The binder, a nanobody, covered a patch of short strands on a plant protein-serine/threonine phosphatase, along with neighbouring loops and helix edges. All structures here were modelled, and every effect on binding is a computational judgement of the predicted interface, not a measurement.

Target: MIQPNFWKDPEAAIRSAYSSTDKFILDNSMQLGPGGSTAVTAIVVDGKDLWVANIGDSRAVVCERGSANQITVDHEPHAERRRIEKQGGFVTTLPGDVPRVNGQLAVARAFGDQSLKAHLSSEPDVRHVPIDSTIDFVILASDGLWKVMKNEEAVNLAKSVKDPQAAAKLLTTEALARKSKDDISCIVIRFG

Starting nanobody: EVQLVESGGGLVQPGGSLRLSCAASGFTISGYRMAWFRQAPGKEREFVAESSTGGIKIYGASVVGRFTMSRDDSKNTVYLQMNSLRAEDTAVYYCAAARQGSDDKRLHYWGQGTLVTVSS

Predicted complex (target, then binder):
Amino acid sequence: MIQPNFWKDPEAAIRSAYSSTDKFILDNSMQLGPGGSTAVTAIVVDGKDLWVANIGDSRAVVCERGSANQITVDHEPHAERRRIEKQGGFVTTLPGDVPRVNGQLAVARAFGDQSLKAHLSSEPDVRHVPIDSTIDFVILASDGLWKVMKNEEAVNLAKSVKDPQAAAKLLTTEALARKSKDDISCIVIRFG
Amino acid sequence: EVQLVESGGGLVQPGGSLRLSCAASGFTISGYRMAWFRQAPGKEREFVAESSTGGIKIYGASVVGRFTMSRDDSKNTVYLQMNSLRAEDTAVYYCAAARQGSDDKRLHYWGQGTLVTVSS
Repeated sequence: MIQPNFWKDPEAAIRSAYSSTDKFILDNSMQLGPGGSTAVTAIVVDGKDLWVANIGDSRAVVCERGSANQITVDHEPHAERRRIEKQGGFVTTLPGDVPRVNGQLAVARAFGDQSLKAHLSSEPDVRHVPIDSTIDFVILASDGLWKVMKNEEAVNLAKSVKDPQAAAKLLTTEALARKSKDDISCIVIRFG
Repeated sequence: EVQLVESGGGLVQPGGSLRLSCAASGFTISGYRMAWFRQAPGKEREFVAESSTGGIKIYGASVVGRFTMSRDDSKNTVYLQMNSLRAEDTAVYYCAAARQGSDDKRLHYWGQGTLVTVSS
């Protein structure tokens, strides 16, 4: 959702959109179910400004001079343990597993997840990157990609293909070949 | 021994400007991601800006258009130019660094911080 005054205050518009999305999901949990979702968003303005927002472990990585540069930070339970504990929750890690909020959810921020919402944040990280000739493209993807592919590997695969749609398909195909066990979503945005 | 030393903090009126410096020793910043964070009283530490080894700048949304990060590898120093300062910019500002790596956004070295107070 883009509000009429986005260009006046892009941060506020993005935060409002994330808040409205979370409220909609929670208000409709009877029909949509009790689960949640992560997100990563990119908005390119005039080919010069990249606005990126994320919640959870969906991630954005740019190709800078042929190398990977991750521009978002994954919201992992360990990184937000202090906040979670202050709010009455806990972070545990069973042998052979990843850290989880209240033993359940592997991210510290998400939309929805009504039963865990008291310990999850729906606050996105919002960042701005000035685009110049050193940035070739950005990859946005869910953890279905990132669990099986390192940032540099993803950039190397994507840079071999000029068409962004074909690059995204190559990445999802490779994630499937590596037997990713999660849903895979991937978008490639090429600059210039 | 790795050291990051911030300087340039102080008291400034709203709308004013300050330039923070962070001098690095014990390593050469040319191989490092360099960053600024800030922490206001009673708040969580907040990302302000980062400069990659390849030249990309990443800014926290709250400082866009007002803060500019730069690095001078010949002086082993990074800078944060802060313009149009507001009361909410009051915080201790920390310089931080990590070796450039594809999958690791953690910052391993931190300075002691420099206080910026914006008050009228």

Numbering is sequential along each chain, with no antibody scheme. At the start, the binder's CDR2 and nearby framework lay against target Glu64 and the Val126 to Pro130 strand, while CDR3 reached target Gln70, Lys150 and Asn151. Edits are always to the binder, and the baseline is the best design so far.

## Round 1: positions 54, 55 and 58

Introduced together, glycine 54 to tyrosine, glycine 55 to proline and isoleucine 58 to leucine severely impaired predicted binding. Both CDR2 glycines had made backbone hydrogen bonds to target Glu64, and Ile58 had packed against target Ile71, Arg127 and Val129. The variant could not be placed reliably. Proline restricts the backbone and lacks an amide hydrogen, but no single edit could be blamed.

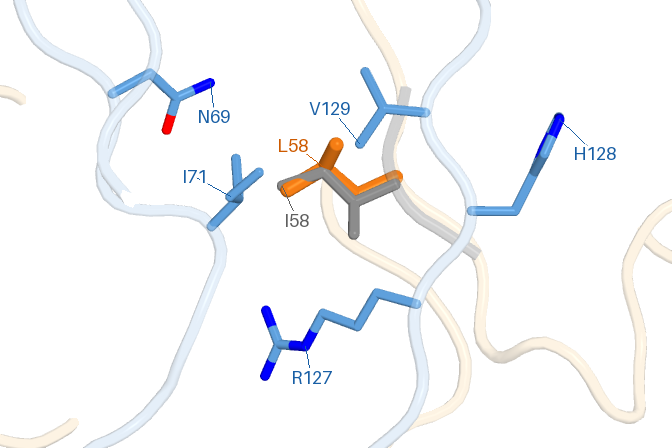
Isoleucine 58 to leucine near target Ile71, Arg127 and Val129, with the old side chain gray, the new one orange and the target blue. Only one of the repeated predictions is pictured each time, with dashes for its possible hydrogen bonds; a bond that most other predictions lack is treated as absent in the text.

## Round 2: position 58

Against the baseline, isoleucine 58 to threonine was predicted to be far weaker, with no trustworthy binding pose. Threonine keeps the branched shape but is smaller and polar, so it probably served the greasy surface of target Ile71 and Val129 poorly.

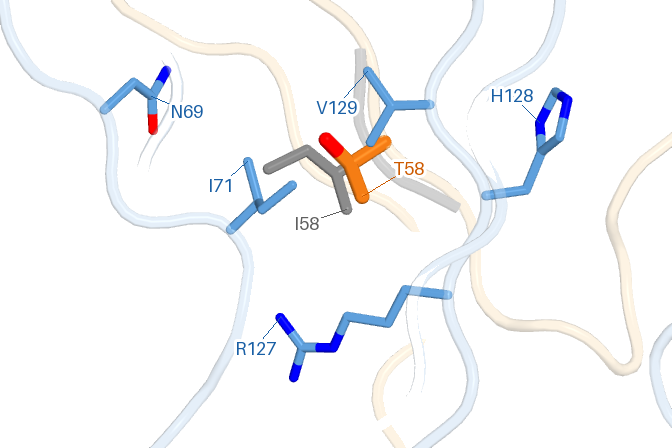
Isoleucine 58 to threonine, overlaid on the earlier pose, near target Ile71, Arg127 and Val129.

## Round 3: positions 58 and 59

Following isoleucine 58 to arginine and tyrosine 59 to arginine, the target was expected to be bound far less well. Tyr59 had paired its backbone with target His128 and rested on Pro130. The model found no convincing arrangement, plausibly because two positive charges had replaced nonpolar packing close to target Arg127.

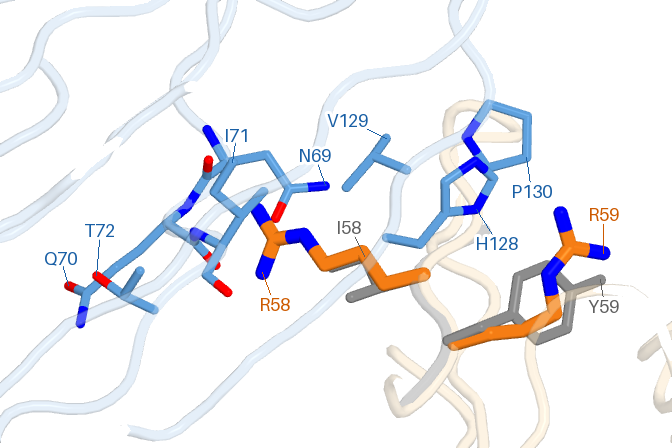
Isoleucine 58 and tyrosine 59 to arginine, overlaid on the earlier pose, near target Ile71, His128, Val129 and Pro130.

## Round 4: positions 59 and 102

With tyrosine 59 to phenylalanine and serine 102 to aspartate, predicted binding went up. Phe59 kept the tyrosine's contacts. In CDR3, Ser102 had lacked a steady partner, whereas Asp102 packed on target Lys150 and hydrogen-bonded to the backbone of Asn151 and Glu152, despite the latter's like charge. Binder Asp103 also gained a salt bridge to target Arg59. The new contacts pointed to CDR3, though neither edit was isolated. Both entered the baseline.

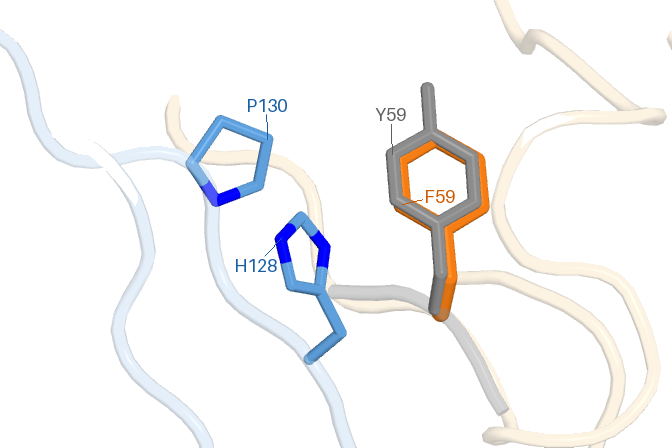
Tyrosine 59 to phenylalanine beside target His128 and Pro130.

## Round 5: position 59

On its own, phenylalanine 59 to glutamine impaired modelled binding. The backbone pairing with target His128 survived, but the packing on Pro130 vanished, and binder Asp103 lost its salt bridge. Aromatic rings stack well on proline, and a flexible amide was probably a poor substitute.

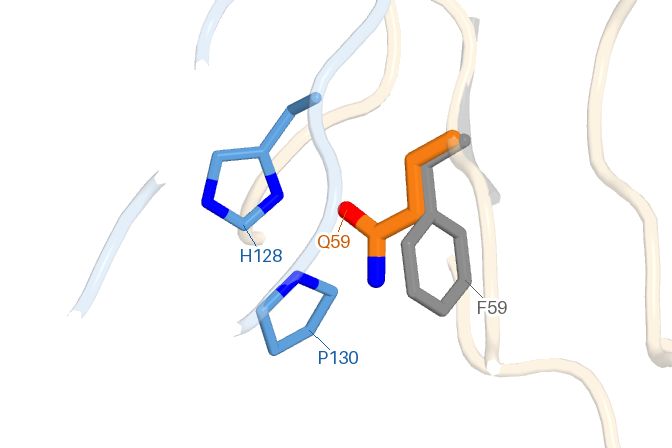
Phenylalanine 59 to glutamine beside target His128 and Pro130.

## Round 6: positions 54 and 103

Glycine 54 to phenylalanine plus aspartate 103 to leucine came out weaker than the baseline in the prediction. Phe54 traded backbone hydrogen bonds to target Glu64 and Arg65 for packing on Glu64 and Ser67. Leu103 still touched target Lys150 but gave up the Arg59 salt bridge and the bonds to Asn151. Either loss of polar contacts could have been responsible.

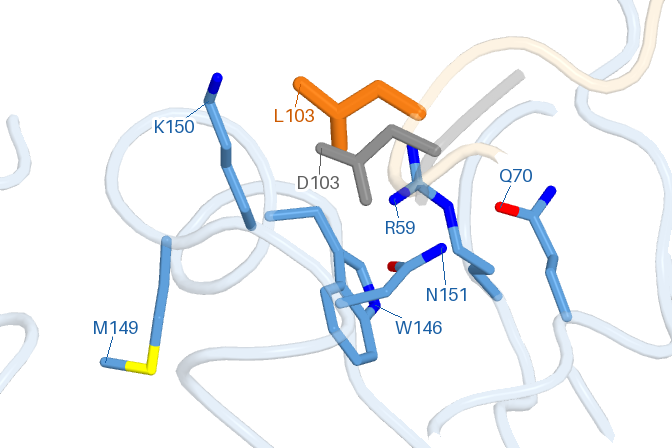
Aspartate 103 to leucine near target Arg59, Lys150 and Asn151.

## Round 7: position 56

After isoleucine 56 to leucine, the target was predicted to be bound better. This CDR2 residue kept its backbone bond to target Glu64 and its packing on Glu64 and Ile135, and now also reached Asn69 and Val129. Leucine branches one carbon farther out, which apparently suited this partly hydrophobic spot. The edit was carried forward.

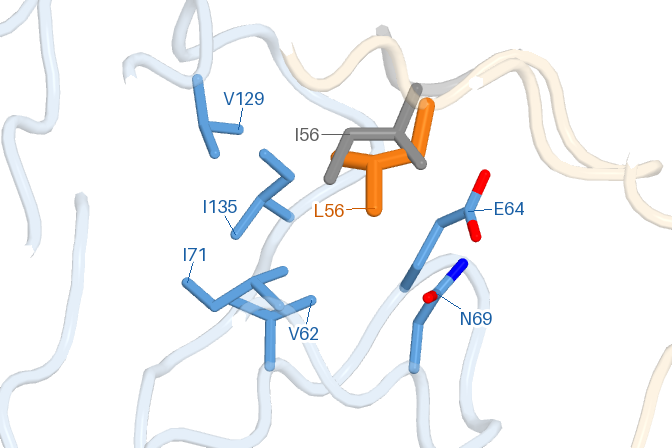
Isoleucine 56 to leucine among target Glu64, Asn69, Val129 and Ile135.

## Round 8: positions 102 and 103

When aspartate 102 to threonine was combined with aspartate 103 to lysine, computed binding went down. Thr102 lost the contact with target Lys150, and Lys103 only grazed the surface where aspartate had hydrogen-bonded to Asn151. Swapping two negative charges for a positive one probably sat badly near target Arg59 and Lys150.

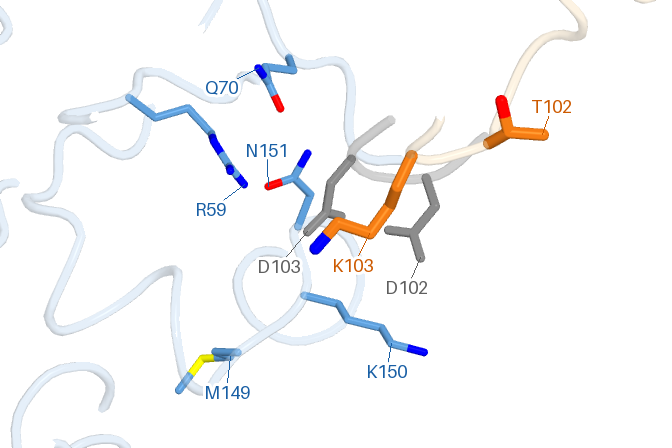
Aspartate 102 to threonine and aspartate 103 to lysine near target Arg59, Lys150 and Asn151.

## Round 9: positions 59, 104 and 108

Made together, phenylalanine 59 to tyrosine, aspartate 104 to asparagine and histidine 108 to aspartate improved predicted binding. Position 59 kept its contacts, and 108 had no steady ones before or after. Unlike the unengaged Asp104, Asn104 hydrogen-bonded to target Gln70 and packed on Asp74, where a neutral amide would avoid repulsion. All three were kept, with individual credit unresolved.

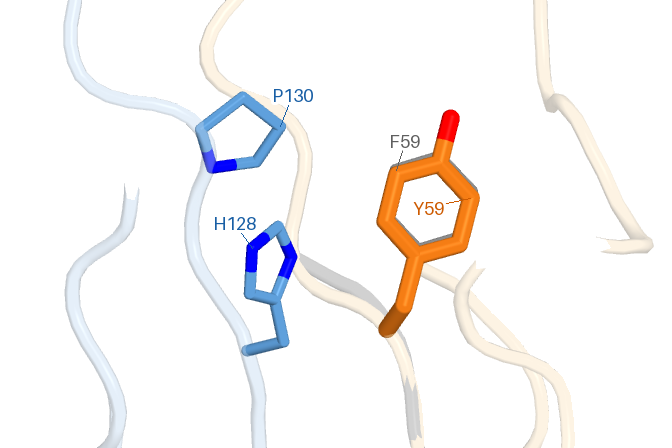
Phenylalanine 59 to tyrosine beside target His128 and Pro130.

## Round 10: position 101

Glycine 101 to alanine was roughly equivalent to the baseline in modelled binding. Neither residue engaged the target consistently, and a new hydrogen bond from binder Gln100 to the backbone of target Ala68 brought no clear benefit. Gly101 stayed.

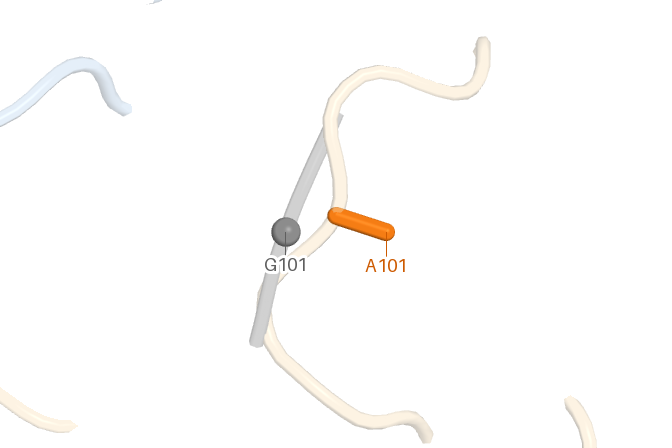
Glycine 101 to alanine, with no target residue close enough to draw.

## Round 11: positions 101 and 104

Following glycine 101 to serine and asparagine 104 to aspartate, the target was expected to be bound about as well as before, and the baseline stood. Ser101 found no steady partner. Position 104 let go of target Gln70 and Asp74, while binder Asp103 regained hydrogen bonds to target Asn151, perhaps compensating. That cautioned against crediting Asn104 alone for round 9.

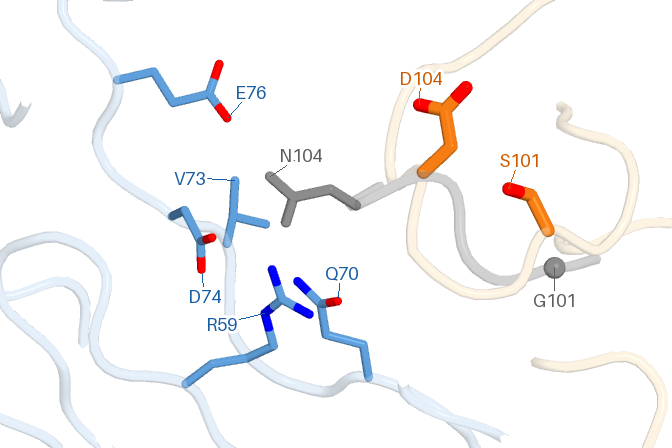
Asparagine 104 to aspartate and glycine 101 to serine, with target Gln70, Val73 and Asp74.

## Round 12: positions 55 and 56

With glycine 55 to tyrosine and leucine 56 to tyrosine, predicted binding dropped sharply. Tyr56 kept leucine's contacts and added target Val62, but Tyr55 lost the backbone bond to Glu64, and binder Gly54 lost its bond to target Arg65. Two bulky rings may have distorted this glycine-rich turn.

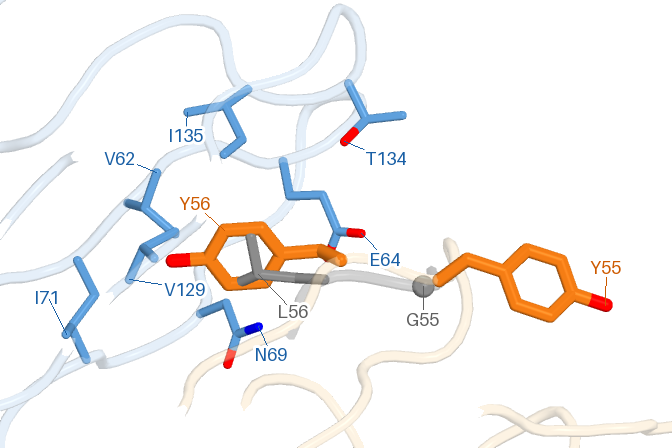
Glycine 55 and leucine 56 to tyrosine near target Val62, Glu64, Val129 and Ile135.

## Round 13: positions 53 and 103

Introducing threonine 53 to alanine in CDR2 and aspartate 103 to asparagine in CDR3 improved modelled binding, and both joined the baseline. Neither position touched the target steadily just before or after the change, so the contacts did not explain the gain.

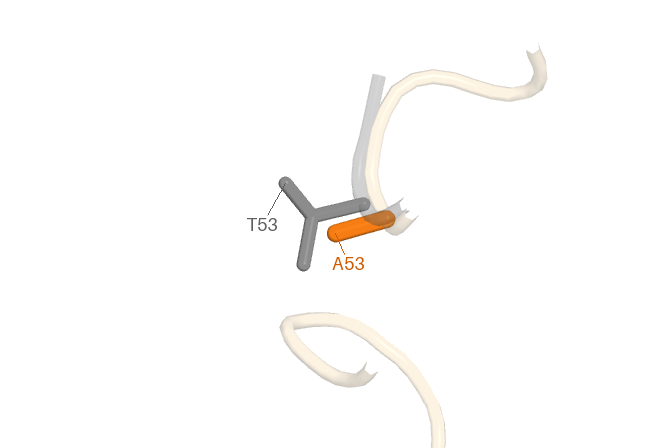
Threonine 53 to alanine, with no target residue near enough to show.

## Round 14: positions 55 and 56

Compared with the baseline, glycine 55 to arginine plus leucine 56 to isoleucine was predicted to be weaker. Arg55 bonded to target Glu64 through its backbone and packed on Thr134, but brought its charge close to Arg65. Ile56 touched target Val62 in place of Val129, undoing the edit from round 7. Binder Gly54 and Asn104 also lost hydrogen bonds, and new contacts elsewhere evidently did not make up the difference.

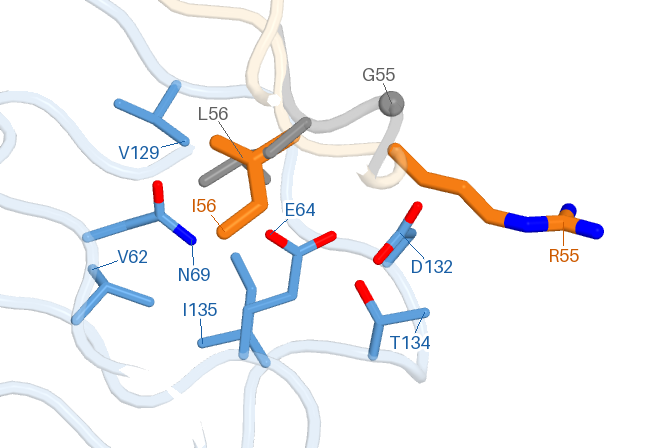
Glycine 55 to arginine and leucine 56 to isoleucine near target Val62, Glu64, Val129 and Thr134.

## Round 15: positions 59 and 102

After tyrosine 59 to tryptophan and aspartate 102 to glutamate, the target was predicted to be bound less well. Trp59 preserved the contacts with target His128 and Pro130. Glu102 lost aspartate's hydrogen bond to the Asn151 backbone, and binder Asn104 released target Gln70 and Asp74. The longer acid may have displaced CDR3, though tryptophan could not be ruled out.

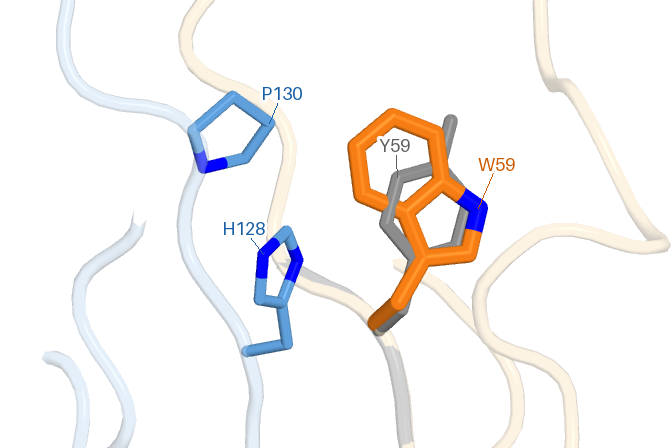
Tyrosine 59 to tryptophan beside target His128 and Pro130.

## What the predictions favored

The best design came from round 13, with a confidently modelled interface and far better predicted binding than the start. It differed by Ala53, Leu56, Asp102, Asn103, Asn104 and Asp108.

Final nanobody: EVQLVESGGGLVQPGGSLRLSCAASGFTISGYRMAWFRQAPGKEREFVAESSAGGLKIYGASVVGRFTMSRDDSKNTVYLQMNSLRAEDTAVYYCAAARQGDNNKRLDYWGQGTLVTVSS

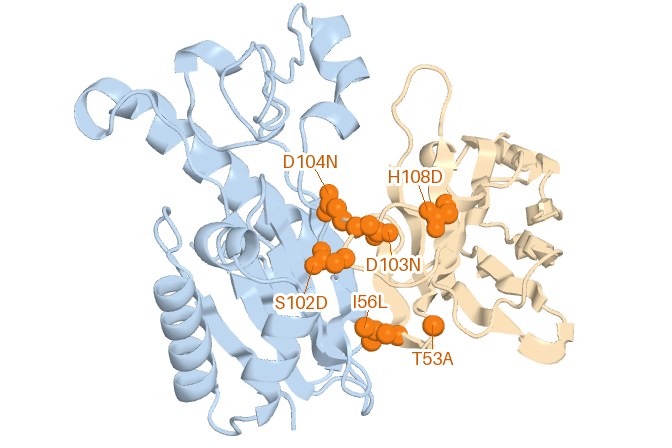
The final complex, with the target pale blue, the binder pale orange and the changed side chains as orange spheres.

CDR2 carried the core of the interface. The predictions favored leucine at 56 against target Val129 and Ile135, isoleucine at 58 against Ile71, Arg127 and Val129, and tyrosine or phenylalanine at 59 on Pro130. Binder Ser52 bonded to target Glu64, and the framework residues Phe47, Ala61 and Val64 supported the same strand as 58 and 59, though none of these four was varied.

In CDR3, the favored designs had short polar side chains: aspartate at 102 by the target Asn151 backbone, aspartate or asparagine at 103, and, less decisively, asparagine at 104 by Gln70 and Asp74. The unedited Lys105 also held target Gln70, while position 101 tolerated small residues.

The predictions argued against a polar side chain at 58 and against losing the ring at 59. Replacing Gly54 or Gly55, putting glutamate or threonine at 102, and putting leucine or lysine at 103 also fared poorly, although these were only tried alongside other edits.